The target is a bacterial addiction module antidote protein of the HigA family, the antitoxin half of a toxin-antitoxin pair. The site combines its N-terminal tail with neighboring helices, and the binder is a 119-residue nanobody.

Target sequence: MNNPAHAGELVSEWLDGLKEEGQAITITELAERIQVTRPLLSRIINGKAPVTADVALRLHDALGISADLLMRVQSKYSLWMESQKQRPQIQPFFVNC

Starting nanobody: EVQLVESGGGVVQPGGSLRLSCAASGFPHNRYRAYWYRQAAGIERELIASITSRGDTYYVDSVKGRFTISRDNSENTMYLQMNSLRAEDTGLYYCAAWQFRGGDYTEYWGQGTLVTVSS

The two are predicted to dock like this:
């Protein structure tokens, strides 16, 4: 699927789900709980900074969201974004026919 | 069982407008990322627009300013408003969705609705 989600979008959707269940958690509260700055968490949620393995584990501990899923989604996003840039030509060792 | 059902396709003259709908059912919740794709004869299916569960939109350059994607979470329905239609917009238009389920994400596809732009 083209234009995949940034992993921060998954965090945002998780928080929206909690809010719908009456368990709203603000970005400020989450940042405090996982011991990161609010600006960093805000950039992650808005897709302007990647979810790192460190942050993925912190989010898992606080919210129960899968750290493995966060990392897989982030990797798919990063590969797609990089593929949209002008890329150097790399000669393969073996030609696929 | 998750289903996406497109409707609203038809024949229209160049410069005309159509509104496509995608009715979603069977999702455990309405938090999903939604897409419109189109496929012209002999060409690979191409992304044209997407919308997040919060309403943030993305458009490819060929449709910017002419097409508007939107959604109604209360009706679990996504829309594509197509204005200033051109012959090259002719094709089969697919609704698609991407959602978290059970510790992973899943892609869903509709069957498509045909749009023909001809004089």
């Amino acid at each position: 699927m083209n234009n995949p989600a940034h992993a921060g979008e998954l965090v945002s959707e998780w928080l929206d789900g909690l809010k719908e269940e009456g368990q709203a958690i603000t970005i400020t509260e989450l940042a405090e709980r996982i011991q990161v700055t609010r600006p960093l968490l805000s950039r992650i949620i808005n897709g302007k900074a990647p979810v790192t393995a460190d942050v993925a584990l912190r989010l898992h501990d606080a919210l129960g969201i899968s750290a493995d899923l966060l990392m897989r989604v982030q990797s798919k996003y990063s590969l797609w974004m990089e593929s949209q840039k002008q890329r150097p030509q790399i000669q393969p060792f073996f030609v696929n026919c | 069982e998750v289903q996406l059902v497109e409707s609203g396709g038809g024949v229209v003259q160049p410069g005309g407008s159509l509104r496509l709908s995608c009715a979603a059912s069977g999702f455990p919740h309405n938090r999903y990322r939604a897409y419109w794709y189109r496929q012209a004869a002999g060409i690979e299916r191409e992304l044209i627009a997407s919308i997040t569960s919060r309403g943030d939109t993305y458009y490819v350059d060929s449709v910017k300013g002419r097409f508007t994607i939107s959604r109604d979470n209360s009706e679990n329905t996504m829309y594509l408003q197509m204005n200033s239609l051109r012959a090259e917009d002719t094709g089969l238009y697919y609704c698609a969705a991407w959602q978290f389920r059970g510790g992973d994400y899943t892609e869903y596809w509709g069957q498509g609705t045909l749009v023909t732009v001809s004089s």

All structures and binding effects here are model predictions, not experimental findings. Numbering runs sequentially along each chain rather than by an antibody scheme, and residues belong to the binder unless marked as the target's. Each trial is built on, and compared with, the best design so far.

## Trial 1: CDR3 glycines

Q: In CDR3, G102 has no steady target contact, while G103 grazes target L69 and R72. Which direction does predicted binding move with G102R+G103V?

A: Sharply upward, and both substitutions carry forward. V103 makes a backbone hydrogen bond to target R72, and R102 brushes target W14, S66 and L69. F100 shifts from target L69 to A5 and E9. Replacing flexible glycines may steady the loop, though neither substitution can be credited alone.

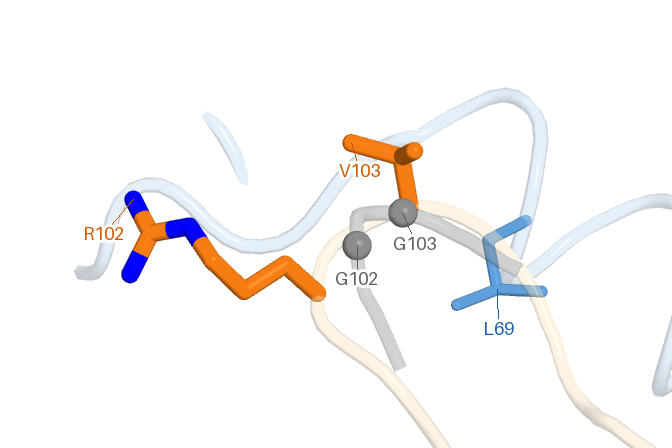
G102R+G103V near target L69, with old side chains in gray, new ones in orange and target residues in blue. These views use one predicted model apiece and draw its polar contacts as dashes; the text counts only contacts that most of the models share.

## Trial 2: Valine to isoleucine

Q: V103 has a backbone hydrogen bond to target R72. Does V103I weaken or strengthen predicted binding?

A: Neither; it is about steady, so valine stays. Isoleucine keeps the bond, although E107 loses a salt bridge to target K76. A backbone contact plausibly has little use for an extra side-chain carbon.

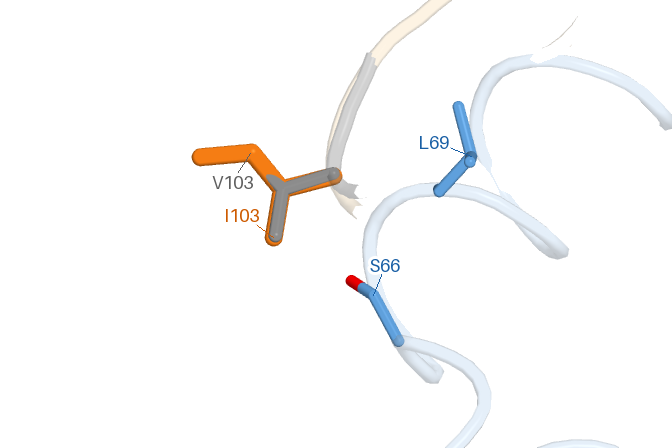
V103I beside target S66 and L69.

## Trial 3: The CDR3 tryptophan

Q: W98 rests against target M1, A5 and V73. Which tag fits the W98L variant: better, worse or tie?

A: Better, by prediction, and leucine is kept. L98 only skims target M1, but other contacts appear: T52 meets target E9, S53 hydrogen-bonds to target E13, and Y105 to target K76. R54 loses its hydrogen bond to target S12. Removing the bulky ring may let the surrounding loops settle more comfortably.

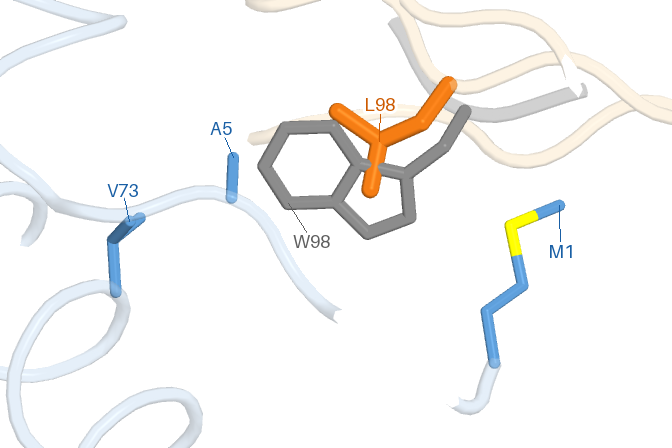
W98L with target M1, A5 and V73.

## Trial 4: Positions 31 and 58

Q: R31 in CDR1 forms a salt bridge with target E20, and Y58 in CDR2 lies against target N3 and W80. Does R31H+Y58V leave predicted binding better or worse than in the best design so far?

A: Far worse. H31 hydrogen-bonds to target E20, while V58 hardly reaches target N3. R33 loses its bond to that asparagine's backbone, and Y35 its packing there. Both the lost charge pair and a looser hold on the tail could contribute.

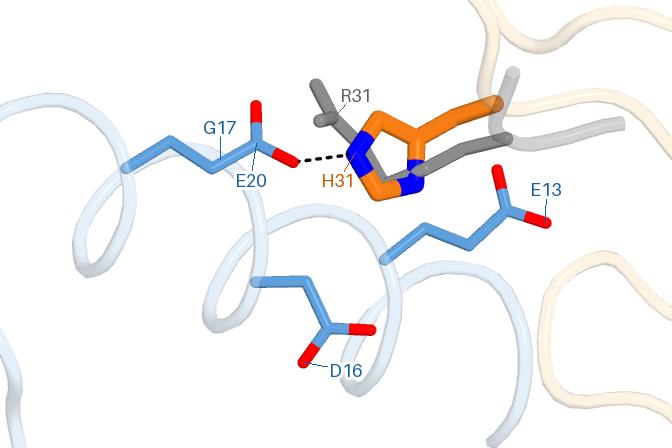
R31H facing target E13, D16, G17 and E20.

## Trial 5: Positions 54, 100 and 103

Q: R54 in CDR2 pairs with target D16. In CDR3, F100 nestles among target A5, E9, L10, E13 and V73, and V103 bonds to target R72. Does R54L+F100H+V103L hurt or help predicted binding?

A: It hurts badly. No reliable pose emerges, so the new contacts are unknown. Leucine cannot form a salt bridge, and polar histidine may suit phenylalanine's partly greasy niche poorly.

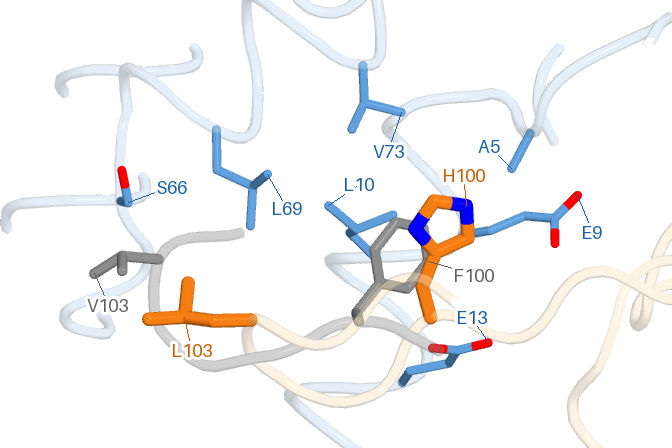
F100H+V103L amid target A5, E9, L10, E13, L69 and V73.

## Trial 6: Across CDR1 and CDR2

Q: R31 pairs with target E20. Y35, also in CDR1, contacts target M1 and N3 and hydrogen-bonds to the latter's backbone, while T52 in CDR2 touches target E9. Is R31Y+Y35M+T52N harmful or helpful to the modelled complex?

A: Very harmful. The variant cannot be placed with confidence. Losing arginine's charge and the hydroxyl of Y35 is a plausible cause, but the effects cannot be separated.

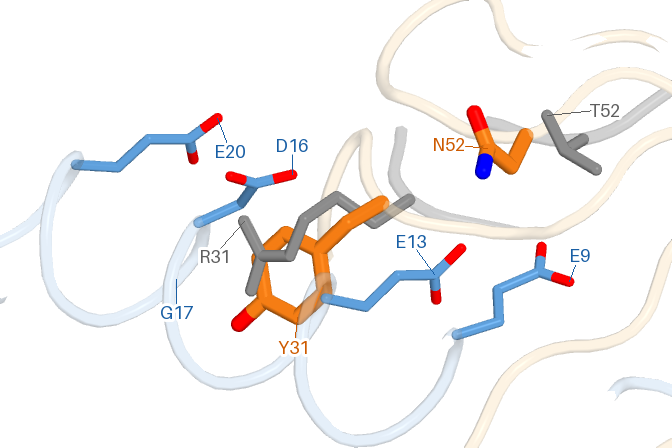
R31Y+T52N alongside target E9, E13, D16 and E20.

## Trial 7: Across CDR2 and CDR3

Q: T52 touches target E9, Y58 leans on target N3 and W80, and D104 in CDR3 forms a salt bridge with target R72. Which way does predicted binding move with T52A+Y58R+D104N?

A: Steeply downward, with no dependable structure to inspect. Asparagine resembles aspartate in shape but lacks the charge that attracts target R72. Disturbed packing in CDR2 may add to the cost.

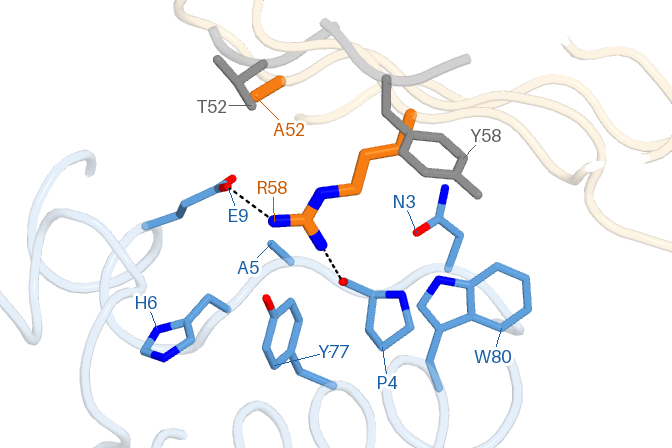
T52A+Y58R near target N3, E9, Y77 and W80.

## Trial 8: Positions 31, 107 and 108

Q: R31 pairs with target E20. Late in CDR3, E107 contacts target M1 and pairs with target K76, while Y108 grazes target M1. Does R31N+E107Y+Y108D weaken or strengthen predicted binding?

A: It weakens it greatly. N31 sits against target E13 and Y107 against target M1, while D108 makes no lasting contact. Both salt bridges disappear, as do R54's bridge to target D16 and hydrogen bonds from R33 and Y37 to the tail's backbone. This broad loss of polar contacts probably matters more than any single one.

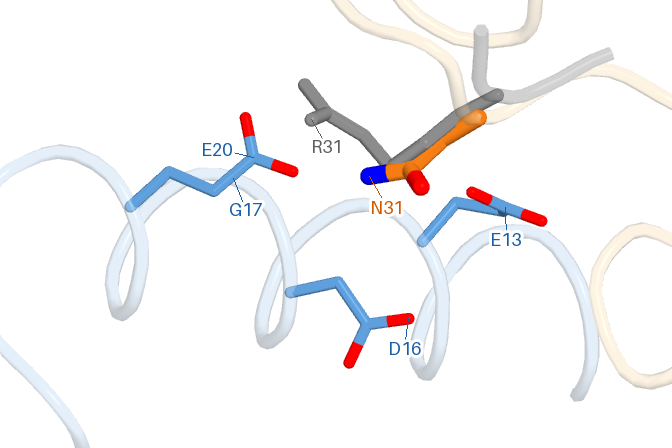
R31N opposite target E13, D16, G17 and E20.

## Trial 9: A substitution in each CDR

Q: Y35 holds target M1 and N3, S53 in CDR2 hydrogen-bonds to target E13, and V103 bonds to target R72. Is Y35L+S53G+V103M predicted to be better, worse or a tie?

A: Much worse. L35 loses steady contact, G53 scarcely meets target E13, and M103 rests on target S66. R33 and S50 also lose hydrogen bonds to target N3, suggesting that the tyrosine supports a network around the tail, although it is not tested alone.

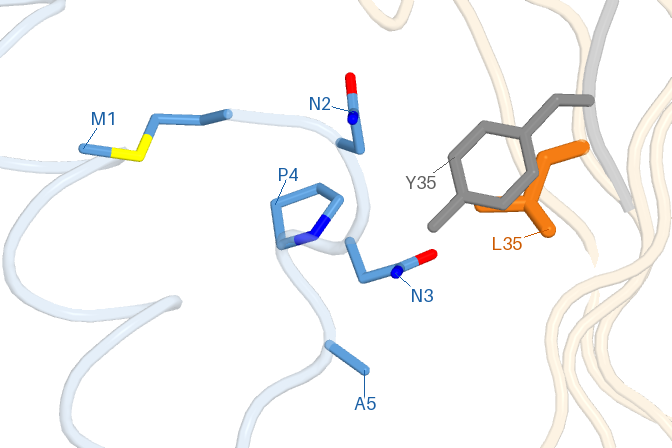
Y35L beside target residues M1 through A5.

## Trial 10: Positions 50, 101 and 107

Q: S50 in CDR2 hydrogen-bonds to target N3, R101 in CDR3 brushes target L69, and E107 contacts target M1 and K76. Does S50T+R101H+E107L leave predicted binding better or worse?

A: Better, and all three carry forward. T50 keeps the hydrogen bond and adds packing against target N3, H101 still brushes target L69, and L107 lies on target M1 without the salt bridge. Threonine's extra methyl and leucine's nonpolar match with methionine may improve the fit to the tail.

Contacts shift elsewhere too. H29 gains a hydrogen bond to target E13, R31 a salt bridge with target D16, and R33 a bond to the backbone of target P4. Y37 and S53 lose hydrogen bonds to target N2 and E13 respectively, and T52 loosens from target E9.

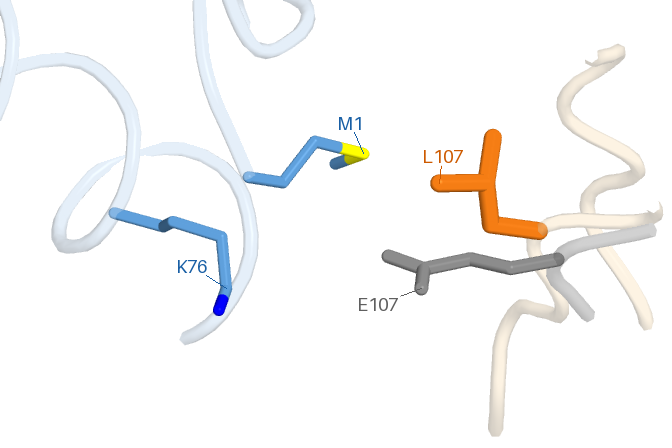
E107L with target M1 and K76.

## Trial 11: Positions 29, 33 and 50

Q: In CDR1, H29 bonds to target E13, while R33 hydrogen-bonds to target N3 and P4, lies against target A5 and pairs with target E9. T50 also holds target N3. Does H29K+R33M+T50Y hurt or help predicted binding?

A: It hurts severely, leaving no trustworthy pose. Methionine cannot reproduce arginine's polar network, and tyrosine may be too large for position 50.

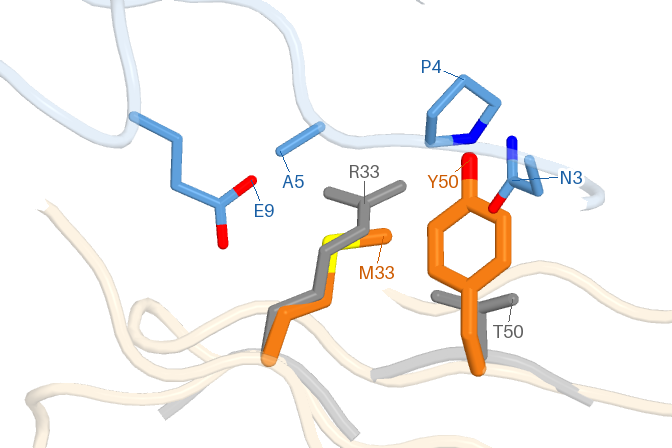
R33M+T50Y laid onto the earlier design's pose, near target N3, P4, A5 and E9.

## Trial 12: Positions 52, 53 and 102

Q: T52 grazes target E9, S53 hydrogen-bonds to that glutamate and touches target E13, and R102 skims target W14, S66 and L69. Is T52S+S53Y+R102D harmful or helpful to the modelled complex?

A: Harmful. Y53 keeps a backbone bond to target E9 and adds a hydrogen bond to target D16, while S52 and D102 make only glancing contacts. However, H29, R31 and R33 lose the bonds gained in trial 10. The larger ring may compete with CDR1 for the same stretch of helix, though the charge reversal at 102 could also count.

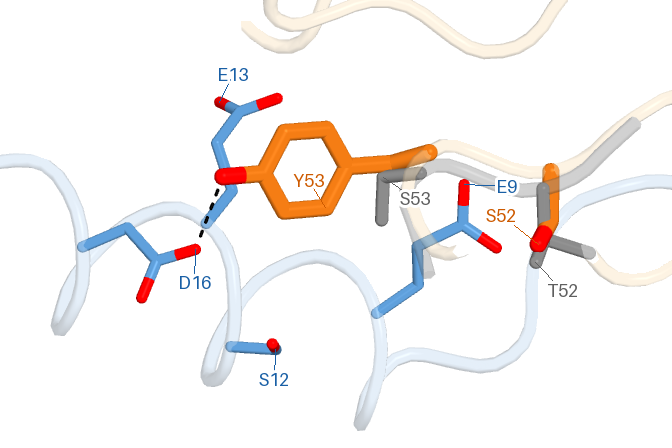
T52S+S53Y against target E9, S12, E13 and D16.

## Trial 13: Positions 54 and 105

Q: R54 now only brushes target S12, I45 and N46. Y105 in CDR3 lies against target V73 and K76 and hydrogen-bonds to the lysine. Where does predicted binding move with R54E+Y105M?

A: Far downward, and the pose is too uncertain to read. Methionine lacks tyrosine's ring and hydroxyl, and glutamate may be repelled by the target's acidic helix.

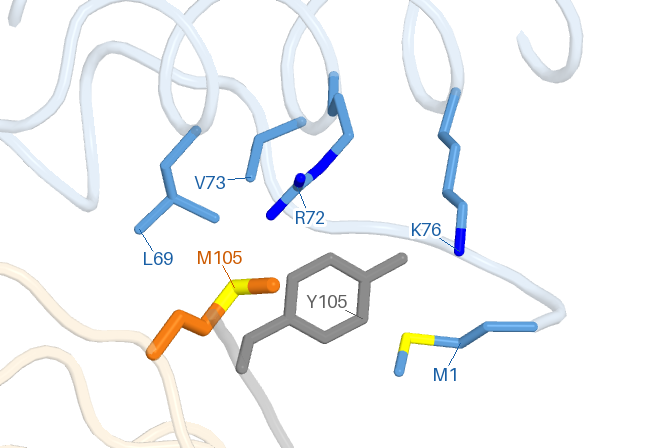
Y105M among target M1, L69, R72, V73 and K76.

## Trial 14: Tyrosine to lysine

Q: Y105 supplies packing against target V73 and K76, plus a hydrogen bond to the latter. Does Y105K weaken or strengthen predicted binding?

A: It weakens it dramatically. K105 puts a positive charge close to target K76, and H29, R33 and S53 lose contacts along the acidic helix. This lone substitution ties the drop to position 105, probably through repulsion combined with lost aromatic packing.

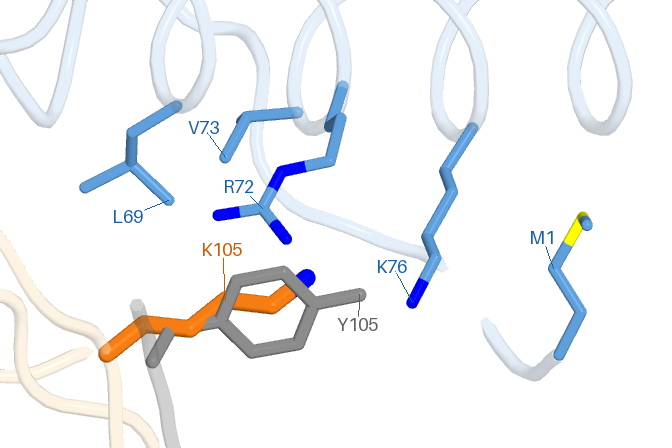
Y105K near target R72, V73 and K76.

## Trial 15: Arginine to asparagine

Q: R33 links target N3, P4 and A5 in the tail with target E9 in the helix. Which tag does the prediction give R33N: better, worse or tie?

A: Worse by a wide margin, with no convincing pose. Asparagine can hydrogen-bond, but it is uncharged and probably too short to span tail and helix.

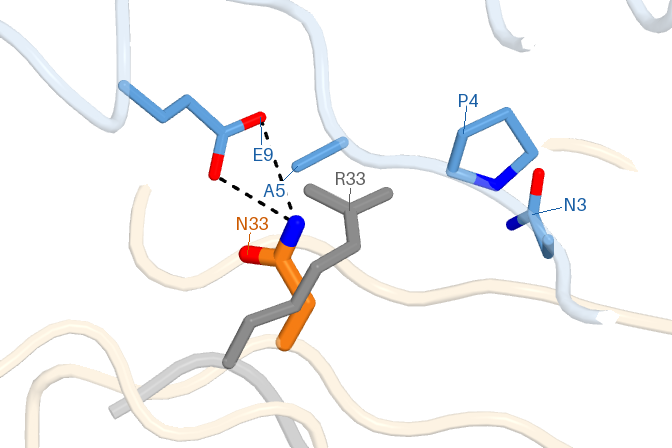
R33N with target N3, P4, A5 and E9.

## Trial 16: Positions 33, 35 and 98

Q: R33 bridges the tail and target E9, Y35 hydrogen-bonds to the backbone of target N3, and L98 lightly touches target M1 and A5. Does R33Y+Y35I+L98M leave predicted binding better or worse?

A: Far worse. No reliable placement is found, but removing both the arginine and its neighboring tyrosine likely dismantles the hydrogen bonding around target N3.

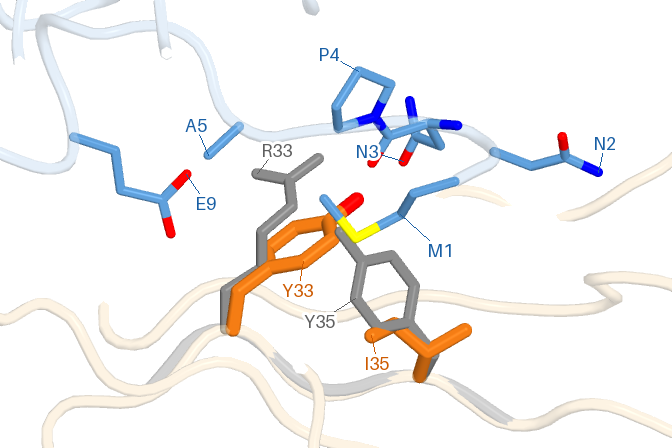
R33Y+Y35I laid onto the earlier design's pose, beside target M1 through A5 and E9.

## What the target wants

The best design overall comes from trial 10 and carries S50T+W98L+R101H+G102R+G103V+E107L. It is predicted to bind far better than the start, with moderate confidence in the modelled interface.

Final nanobody: EVQLVESGGGVVQPGGSLRLSCAASGFPHNRYRAYWYRQAAGIERELIATITSRGDTYYVDSVKGRFTISRDNSENTMYLQMNSLRAEDTGLYYCAALQFHRVDYTLYWGQGTLVTVSS

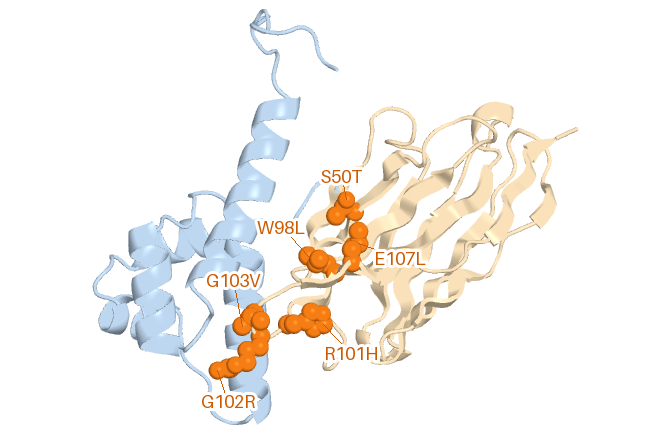
The whole final complex, with the target pale blue, the binder pale orange and side chains that differ from the start as orange spheres.

The predictions favor a binder that holds the target's tail and helices together. The clearest evidence is for a long, positive arginine at 33, reaching both the tail and target E9, and a tyrosine at 105 against target V73 and K76. A single substitution at either position is enough for a large predicted loss.

Combined substitutions suggest further preferences. Y35 and T50 offer hydroxyls and packing to target N3, while H29, R31 and a small S53 complement the acidic helix. F100 covers target L10 and V73, D104 pairs with target R72, and nonpolar L107 meets target M1. Within CDR3, leucine is favored over tryptophan at 98, and arginine and valine over the glycine pair at 102 and 103, with isoleucine about as good as valine.

The predictions argue against shortening or neutralizing R33, putting positive charge at 105, or stripping hydrogen bonds from around target N3. They also suggest judging each new contact by what the rest of the interface gives up alongside it.